Scientist: The target is the divalent-cation tolerance protein CutA from Thermoprotei: MAALVVLVTAPKGDGTRIAKELLDGKVAACVNVIPGVHSSYWWEGKVEEAEEDLLIIKTTEEAYDRLEELIRRVHPYKVPEVLALRVERGLPEYLSWLEGSVSPRGQQAKA

The starting antibody Fv is: VH: QVQLVQSGAEVKKPGASVKVSCKAFGYTFSPLPLHWVRQAPGQGLEWVGWIIPDSGETNYAQKFQGRVTMTRDTSISTAYMELSRLRSDDTAVYYCARAKNPRRPGLIWGQGTMVTVSS VL: DIQMTQSPSSVSASVGDRVTIACRASESIYIKLNWYQQRPGKAPQLLIYAASYLESGVPSRFSGSGSGTDFTLTINSLQPEDFATYYCQQDFSDSLTFGGGTKLEIK

Here is the predicted structure of the unmutated complex.
């Protein structure tokens, strides 16, 4: 099993709504929302700019397809920025908790 | 700021074909779908299909399958829609439309091309 | 295909009125709904995207709300230039579908 950090940008002020959707959908264990992101990007031969929120999403390789699908549904952008980075090393207890939080069978049933 | 400029009006007889062009003015073609939508006089909007300019992939509404062909020339940022075996009920304004950019869903529209099919 | 049902088909109203237009999808489209204004003889123009986001340059008297299957466009304090036909459109699926339109007329 491999943990992922997934980077997503969203309209200014909308990051917390999207974070809640992802947590409620059980496709992410943790979502950090960083406001005040100034984005610059090439589009059709010009540099465009936007004010955005950055979401740092912790999930697993197994949950990624469900995460991406839910993002497509709840994200206001036509083509949202969704970039996954594999976690090479992490604190073992944290990684164990992360896997348990997004596993379909692993949601803690108090067992 | 992005503009879609379409070819001029066409008058055709039943059974003919028409080819409408749509140029993305002043910009490189995007990887986003370019849609074609028509509107018969006094009627609503009807989706015809889309083409992805970068790949050339197409998707046509079932009603037009077999009669419509969408192509593009990426060197001049131009898309084309050809409709064959025209009938009088194909009389409509034909629009091209696409999203402004990946962060802004919803369509920006060309000015429309009136196609009149009459005997 | 996802069917979009728009109501009313027409509405008569006076300058200054509040007008509400409804759009219903045959299945959940989450927030993937856009609103357009079309003046006679002109191409449609985007007003609202993703159910509630106002397009740049659109007056603040326009607003959109809803999610899932039920959506509303509201025009507060109707102005003479708001004469037009309004369309909703889903972009949840690869094929687009539009509502039947609502023609807004001045009394």
């Amino acid at each position: 099993m491999a943990a992922l950090v997934v980077l997503v940008t969203a309209p200014k002020g909308d990051g917390t709504r999207i974070a809640k959707e992802l947590l409620d959908g059980k496709v992410a264990a943790c979502v950090n929302v960083i406001p005040g992101v100034h984005s610059s990007y090439w589009w059709e031969g010009k540099v465009e700019e936007a004010e955005e929120d950055l979401l740092i999403i912790k999930t697993t390789e197994e949950a990624y397809d469900r995460l991406e699908e839910l993002i497509r549904r709840v994200h206001p952008y036509k083509v949202p920025e969704v970039l996954a980075l594999r976690v090479e090393r992490g604190l073992p207890e944290y990684l164990s908790w992360l896997e348990g939080s997004v596993s379909p069978r692993g949601q803690q049933a108090k067992a | 700021q992005v503009q879609l400029v379409q070819s001029g009006a066409e008058v055709k007889k039943p059974g003919a074909s028409v080819k409408v062009s749509c140029k993305a003015f002043g910009y490189t073609f995007s990887p986003l779908p370019l849609h074609w939508v028509r509107q018969a006089p006094g009627q609503g909007l009807e989706w015809v299909g889309w083409i992805i300019p970068d790949s050339g992939e197409t998707n046509y509404a079932q009603k037009f399958q077999g009669r419509v062909t969408m192509t593009r020339d990426t060197s001049i940022s131009t898309a084309y829609m050809e409709l064959s075996r025209l009938r009088s009920d194909d009389t409509a304004v034909y629009y091209c439309a696409r999203a402004k950019n990946p962060r802004r869903p919803g369509l920006i529209w060309g000015q429309g091309t009136m196609v009149t099919v009459s005997s | 295909d996802i069917q979009m049902t728009q109501s009313p088909s027409s509405v008569s109203a006076s300058v200054g009125d509040r007008v509400t237009i409804a759009c219903r999808a045959s299945e959940s489209i989450y927030i993937k709904l856009n609103w357009y204004q079309q003046r006679p003889g002109k191409a449609p123009q985007l007003l609202i995207y993703a159910a509630s986001y106002l397009e740049s340059g659109v007056p603040s008297r326009f607003s959109g709300s809803g999610s899932g299957t039920d959506f509303t466009l509201t025009i507060n304090s109707l102005q003479p230039e708001d004469f037009a036909t309004y369309y909703c459109q889903q972009d949840f699926s690869d094929s687009l579908t539009f509502g039947g339109g609502t023609k807004l007329e001045i009394k």

Colleague: All structures and outcomes here are computed, and none has been measured in an experiment.

Scientist: With heavy (H:) and light (L:) chains each numbered sequentially, the first step is H:Asn101→Ile/L:Tyr53→Phe. The asparagine rests on target Trp43, while the tyrosine lies against target Pro11 and Pro76 and hydrogen-bonds to Asp14. Does this cost us any predicted binding?

Colleague: No, it gains predicted binding and becomes the incumbent, the design we build on. L:Phe53 keeps both prolines and meets Asp14 without a hydrogen bond. H:Ile101 only grazes Trp43, and H:Lys100 loses its backbone hydrogen bond there. These contacts don't explain the gain, and neither substitution can be credited alone.

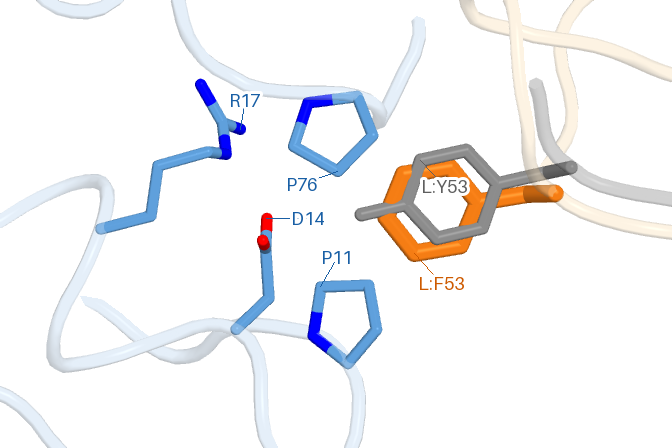
L:Tyr53→Phe, with the old side chain gray, the new one orange, and target Pro11, Asp14, Arg17 and Pro76 blue. Here and below, any dashes link polar atoms that lie close in one sampled model; some don't hold up in repeat predictions, and the text doesn't count them.

Scientist: Next is H:Ala99→Val/L:Tyr30→Asp/L:Asp91→Met. The alanine has no steady contact, the tyrosine touches target Arg73 and Val74, and L:Asp91 forms a salt bridge with target Lys78. Which ranks higher, variant or incumbent?

Colleague: The incumbent is predicted to bind more strongly. L:Asp30 keeps both neighbours, but H:Val99 and L:Met91 hardly reach Lys78. Taking away that lysine's charge partner is a plausible cause.

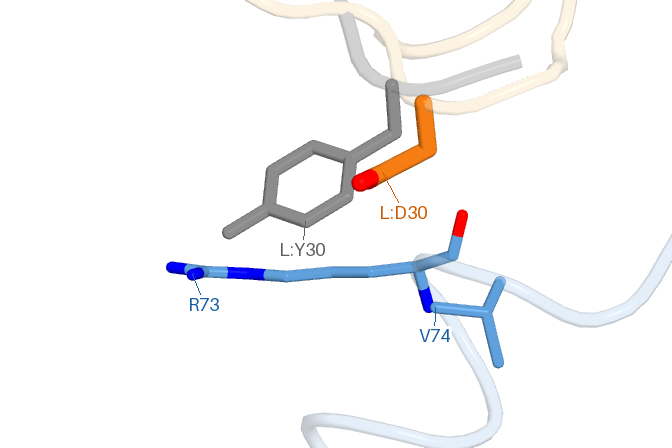
L:Tyr30→Asp beside target Arg73 and Val74.

Scientist: H:Arg98 pairs with target Glu44, H:Ile101 brushes target Trp43, and L:Ile31 sits against target Pro76. Would H:Arg98→His/H:Ile101→Glu/L:Ile31→Gln likely compromise the binder's hold?

Colleague: Yes, the predicted hold is far weaker. No reliable pose emerges, so I can't describe new contacts. Losing a charge pair and making two hydrophobic positions polar could each contribute.

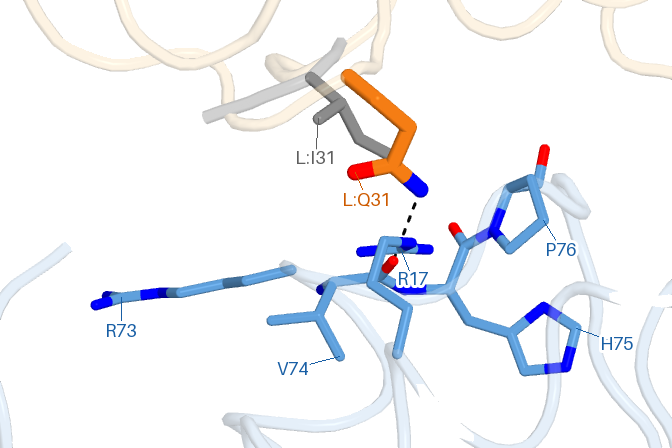
L:Ile31→Gln near target Arg17, Val74 and Pro76.

Scientist: L:Lys32 hydrogen-bonds to the target backbone at Arg72 and His75 and leans on Arg73. L:Phe53 covers target Pro11, Asp14 and Pro76. Does L:Lys32→Val/L:Phe53→Arg cost us anything?

Colleague: Yes, much of the predicted binding is lost, and the binder's placement becomes uncertain. Valine's side chain cannot donate those hydrogen bonds, and arginine probably suits two prolines less well than an aromatic ring does.

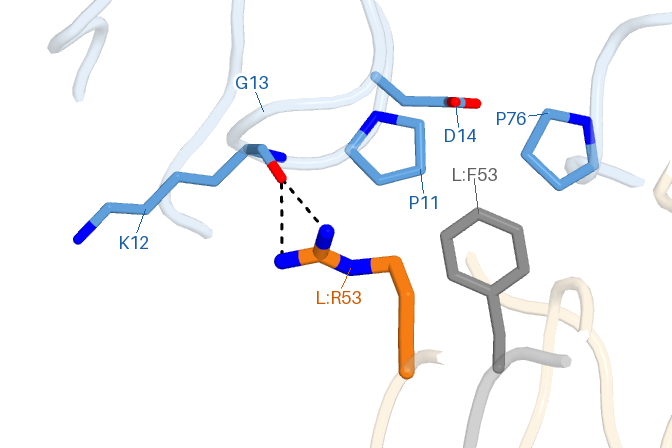
L:Phe53→Arg among target Pro11, Asp14 and Pro76.

Scientist: H:Pro105, in CDR-H3, only skims target Pro76 and Lys78. How does H:Pro105→Ala rank against the incumbent?

Colleague: The variant appears stronger in the prediction and becomes the incumbent. Alanine touches just as lightly, but its surroundings shift: H:Ala99 and H:Ile101 now meet target Lys78, and H:Leu32 meets target Val79. H:Tyr27 and H:Arg98 let go of target Glu44, and H:Pro102 loses a backbone hydrogen bond with Val79. Removing proline's rigid ring may let the loop settle differently.

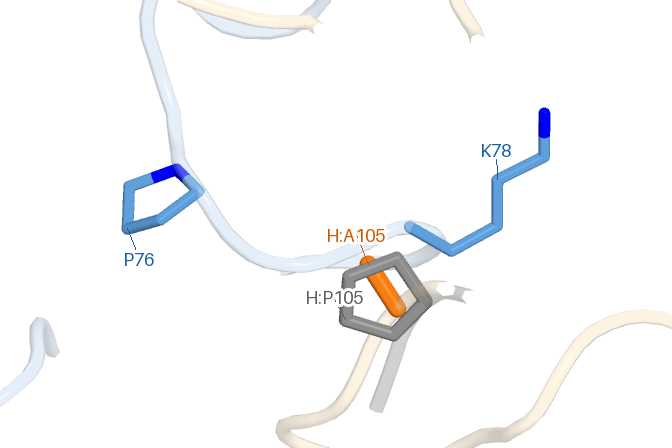
H:Pro105→Ala beside target Pro76 and Lys78.

Scientist: L:Tyr30 lies along target Arg73 and Val74, and L:Ala50 against target Pro76. Would L:Tyr30→Arg/L:Ala50→Tyr likely compromise the hold?

Colleague: Yes, severely, according to the prediction, which offers no trustworthy complex. Arginine would put positive charge beside Arg73, and tyrosine may be too large for the space at Pro76.

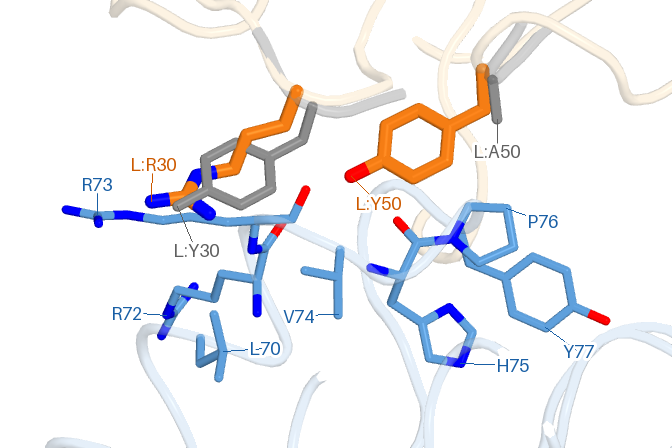
L:Tyr30→Arg/L:Ala50→Tyr laid onto the earlier design's pose, with target Arg73, Val74 and Pro76.

Scientist: L:Ile31, in CDR-L1, contacts target Val74 and Pro76. Does L:Ile31→Val cost us anything?

Colleague: Yes, predicted binding drops, even though the heavy-chain contacts with target Glu44 return. Valine loses Pro76 and only brushes target Arg17 and Val74. Isoleucine's extra carbon seems to supply the reach this nonpolar patch needs.

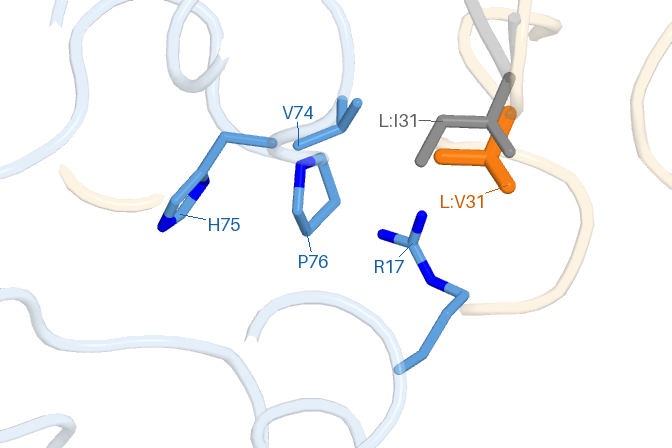
L:Ile31→Val with target Arg17, Val74, His75 and Pro76.

Scientist: Take L:Tyr30→Ile/L:Tyr49→Phe. The first tyrosine touches target Arg73 and Val74, and the second, a framework residue, grazes target Pro76 and Tyr77. Which design is expected to bind more strongly?

Colleague: Neither; they look equivalent in the prediction, so the incumbent stays. Both new residues keep the old contacts, although L:Ile31 slips off Val74. Apparently L:30 doesn't require an aromatic ring.

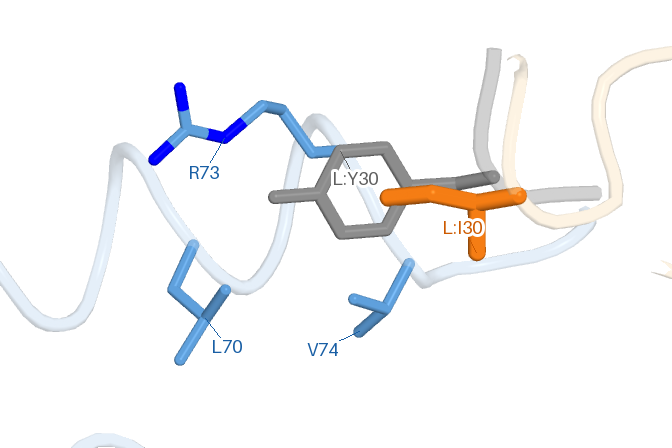
L:Tyr30→Ile near target Leu70, Arg73 and Val74.

Scientist: H:Ile101 rests on target Lys78 and Val79, and L:Ile31 on target Val74 and Pro76. H:Arg103 lies against target Tyr41 and Tyr77, hydrogen-bonds to Thr9, and forms salt bridges with Glu52 and Glu81. Would H:Ile101→Val/H:Arg103→Phe/L:Ile31→Val likely compromise the hold?

Colleague: Yes, the predicted loss is large, with no dependable pose to inspect. Phenylalanine cannot replace arginine's charge or hydrogen bonding, and L:Val31 is already unfavorable alone, so both are suspects.

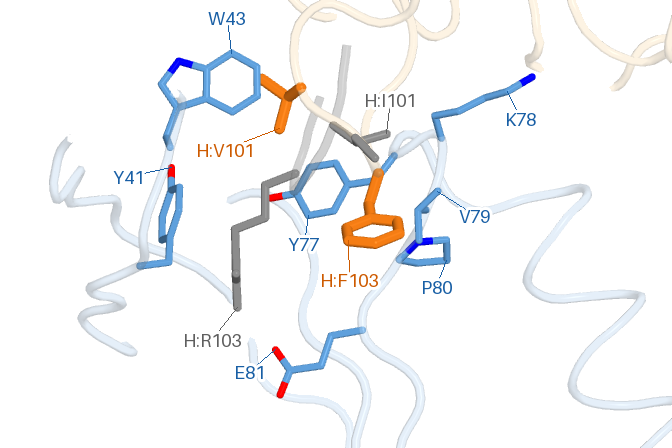
H:Arg103→Phe/H:Ile101→Val laid onto the earlier design's pose, with target Tyr41, Tyr77, Lys78, Val79 and Glu81.

Scientist: L:Tyr49 skims target Pro76 and Tyr77, L:Ala50 sits on that proline, and L:Phe92 meets target Arg73. Does L:Tyr49→Leu/L:Ala50→Val/L:Phe92→Tyr cost us anything?

Colleague: Yes, predicted binding falls sharply, and the binder can't be placed with confidence. Enlarging L:Ala50 again accompanies a large loss, which suggests crowding at Pro76, though neither step isolates it.

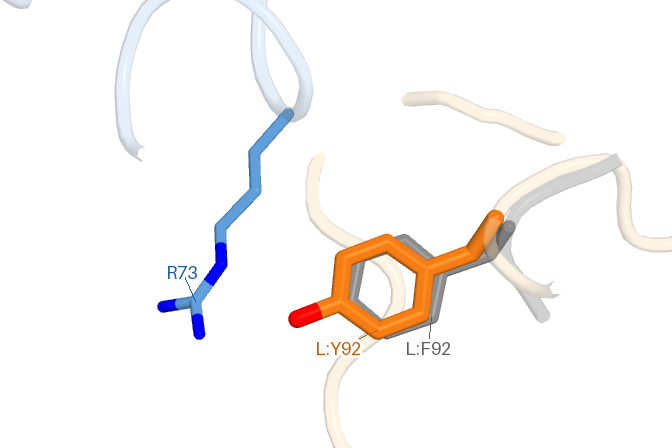
L:Phe92→Tyr beside target Arg73.

Scientist: H:Arg103→Asn changes only the residue that engages target Thr9, Tyr41, Glu52, Tyr77 and Glu81. How does it rank against the incumbent?

Colleague: The incumbent is predicted to bind far more strongly. Asparagine keeps only Tyr77, and the packing of H:Ala99 and H:Ile101 around target Lys78 and Val79 disappears. Arginine's length and charge probably let it reach both glutamates and anchor the neighbouring loop.

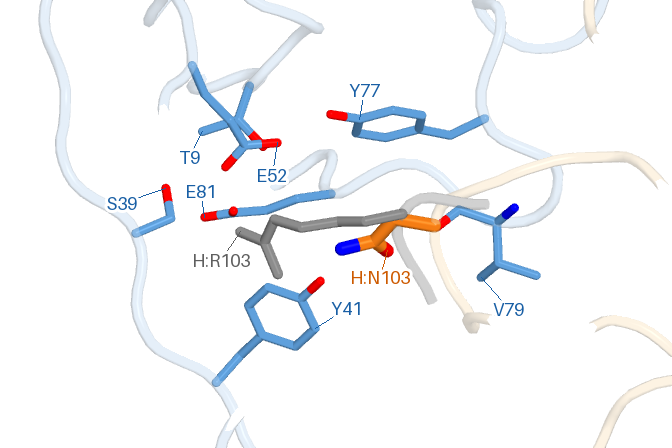
H:Arg103→Asn among target Thr9, Tyr41, Glu52, Tyr77 and Glu81.

Scientist: Consider H:Pro102→Thr/H:Arg103→Asn/L:Asp91→Asn. The proline lies on target Trp43, the arginine has that same network, and the aspartate pairs with target Lys78. Would this likely compromise the hold?

Colleague: Yes, the modelled hold is much weaker. H:Thr102 makes only glancing contacts, H:Asn103 again keeps just target Tyr77, and L:Asn91 trades the salt bridge for a backbone hydrogen bond to Lys78. Gains elsewhere, including H:Arg98 pairing with target Glu44, don't compensate. Losing H:Arg103 could be explanation enough.

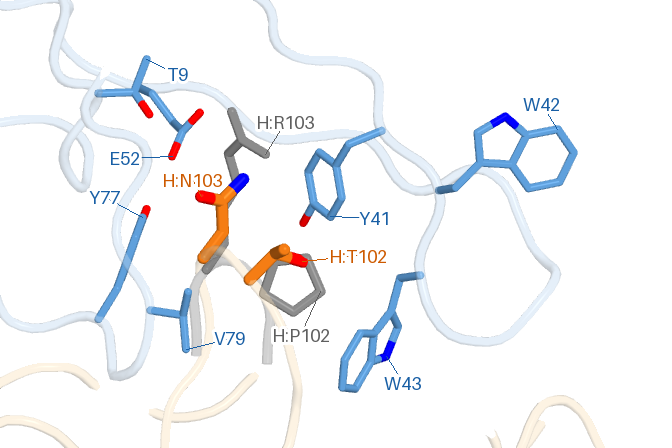
H:Arg103→Asn/H:Pro102→Thr with target Tyr41, Trp43, Glu52 and Tyr77.

Scientist: H:Ile101 nestles against target Lys78 and Val79. Does H:Ile101→Val alone cost us anything?

Colleague: No cost; predicted binding holds, and we keep the incumbent. Valine retains both contacts, so a smaller branched side chain seems sufficient here, unlike at L:31. That points to the other substitutions in the earlier step containing H:Val101.

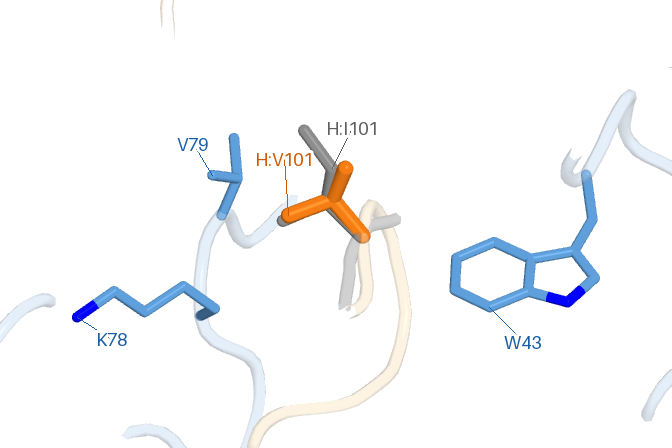
H:Ile101→Val near target Trp43, Lys78 and Val79.

Scientist: H:Lys100 lightly touches target Trp43 and Lys78, next to H:Ile101 on Lys78 and Val79. Which ranks higher, H:Lys100→Tyr/H:Ile101→Asn or the incumbent?

Colleague: The incumbent has the stronger computed binding. H:Tyr100 barely reaches Trp43, and H:Asn101 moves onto it, leaving Lys78 and Val79. H:Arg104 also loses Trp43 and its salt bridge with target Glu48. A nonpolar H:101 may help seat the loop, though the tyrosine could share the blame.

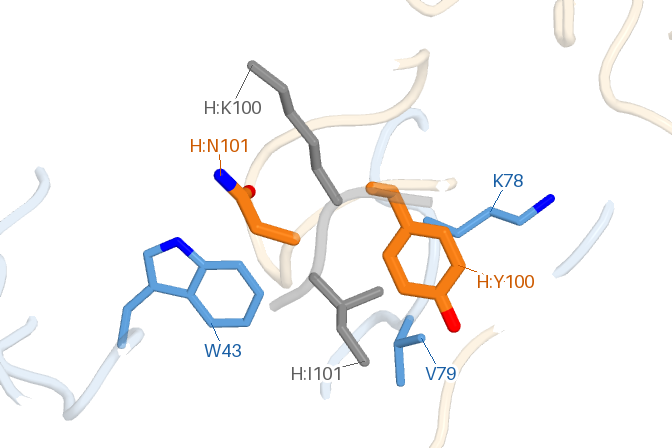
H:Ile101→Asn/H:Lys100→Tyr beside target Trp43, Lys78 and Val79.

Scientist: L:Tyr30 and L:Phe92 both touch target Arg73, the tyrosine also meets Val74, and L:Glu55 has no steady contact. Would L:Tyr30→Asp/L:Glu55→Asp/L:Phe92→Leu likely compromise the hold?

Colleague: Unlikely; the hold is predicted to tighten, and this becomes the incumbent. L:Asp30 forms a salt bridge with Arg73, L:Leu92 stays against that arginine, and L:Asp55 makes no lasting contact. L:Asp94 now pairs with target Lys78, and L:Lys32 adds a hydrogen bond to the backbone of target Tyr77. Better charge matching may be the reason, but L:Asp30 can't take sole credit: it also appears in an earlier losing step, without that bridge.

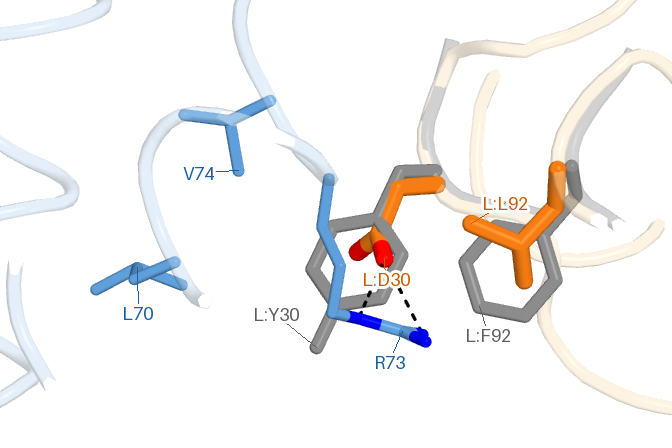
L:Tyr30→Asp/L:Phe92→Leu with target Leu70, Arg73 and Val74.

Scientist: H:Ala105 now rests on target Lys78, L:Asp30 pairs with target Arg73, and L:Phe53 covers target Pro11, Asp14 and Pro76. Does H:Ala105→Pro/L:Asp30→Phe/L:Phe53→His cost us anything?

Colleague: Yes, a great deal of predicted binding. H:Pro105 only skims the target, L:Phe30 touches Arg73 without a salt bridge, and L:His53 hydrogen-bonds to Asp14 but leaves Pro76. Restoring the proline reverses an earlier gain, and the other two may add to the damage.

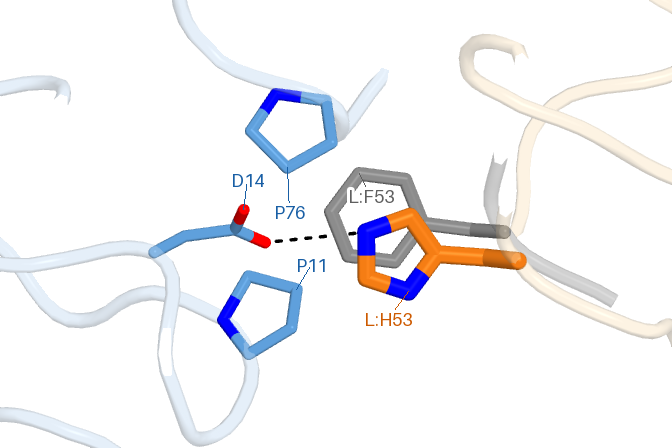
L:Phe53→His among target Pro11, Asp14 and Pro76.

Scientist: L:Tyr49 now sits against target Pro76. How does L:Tyr49→Phe rank against the incumbent?

Colleague: Their predicted binding looks equivalent, so the incumbent stays. Phenylalanine keeps the proline contact, suggesting that the hydroxyl contributes little.

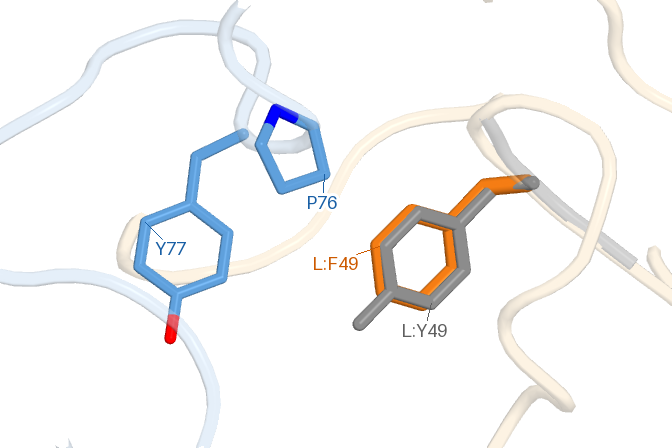
L:Tyr49→Phe beside target Pro76 and Tyr77.

Scientist: H:Arg103 still bridges target Glu52 and Glu81 while touching Thr9, Tyr41 and Tyr77, and L:Asp91 pairs with target Lys78. Would H:Arg103→Leu/L:Asp91→Glu likely compromise the hold?

Colleague: Yes, it is expected to weaken greatly. H:Leu103 lies on target Val79 and makes backbone hydrogen bonds with Lys78 and Val79, but the arginine's network is gone. L:Glu91 scarcely touches Lys78 despite keeping the charge. The new backbone bonds apparently cannot replace the salt bridges.

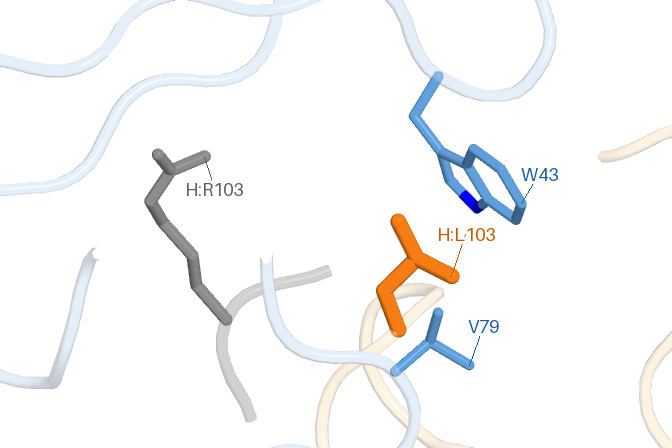
H:Arg103→Leu, with the old binder laid onto the new pose, near target Trp43 and Val79.

Scientist: Which design is best overall?

Colleague: The incumbent, carrying H:Asn101→Ile/H:Pro105→Ala/L:Tyr30→Asp/L:Tyr53→Phe/L:Glu55→Asp/L:Phe92→Leu. Its predicted binding is far better than the starting design's, with moderate confidence in the interface.

Its sequence is: VH: QVQLVQSGAEVKKPGASVKVSCKAFGYTFSPLPLHWVRQAPGQGLEWVGWIIPDSGETNYAQKFQGRVTMTRDTSISTAYMELSRLRSDDTAVYYCARAKIPRRAGLIWGQGTMVTVSS VL: DIQMTQSPSSVSASVGDRVTIACRASESIDIKLNWYQQRPGKAPQLLIYAASFLDSGVPSRFSGSGSGTDFTLTINSLQPEDFATYYCQQDLSDSLTFGGGTKLEIK

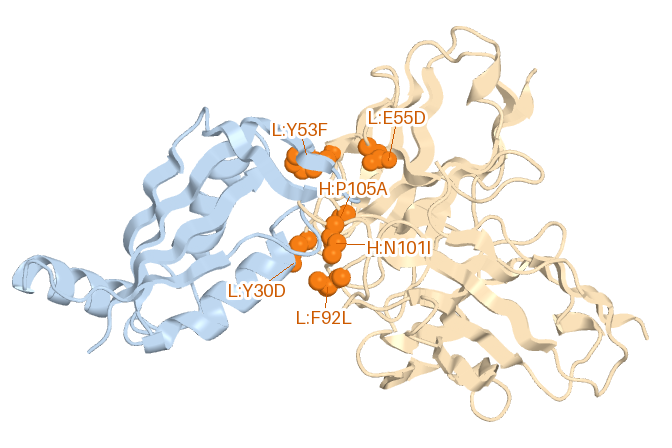
The whole final complex, with the target pale blue, the binder pale orange, and side chains that differ from the start as orange spheres.

Scientist: What does this target want from a binder?

Colleague: The predictions most clearly favor arginine at H:103, reaching target Glu52, Glu81 and Thr9. Every step replacing it fares far worse. Nearby, they favor alanine over proline at H:105, and isoleucine or valine at H:101 against target Lys78 and Val79.

Around target Pro76 they favor close nonpolar contact: isoleucine at L:31, a small alanine at L:50, phenylalanine at L:53, and tyrosine or phenylalanine at L:49. They also favor L:Lys32 bonding to the target backbone, and aspartates at L:30 and L:91 facing target Arg73 and Lys78. Apart from L:31 and L:49, these light-chain preferences rest on combined substitutions and are less certain.

The predictions argue against removing H:Arg103, restoring H:Pro105 or shortening L:Ile31 and, more tentatively, against enlarging L:Ala50 or replacing L:Lys32 or L:Asp91.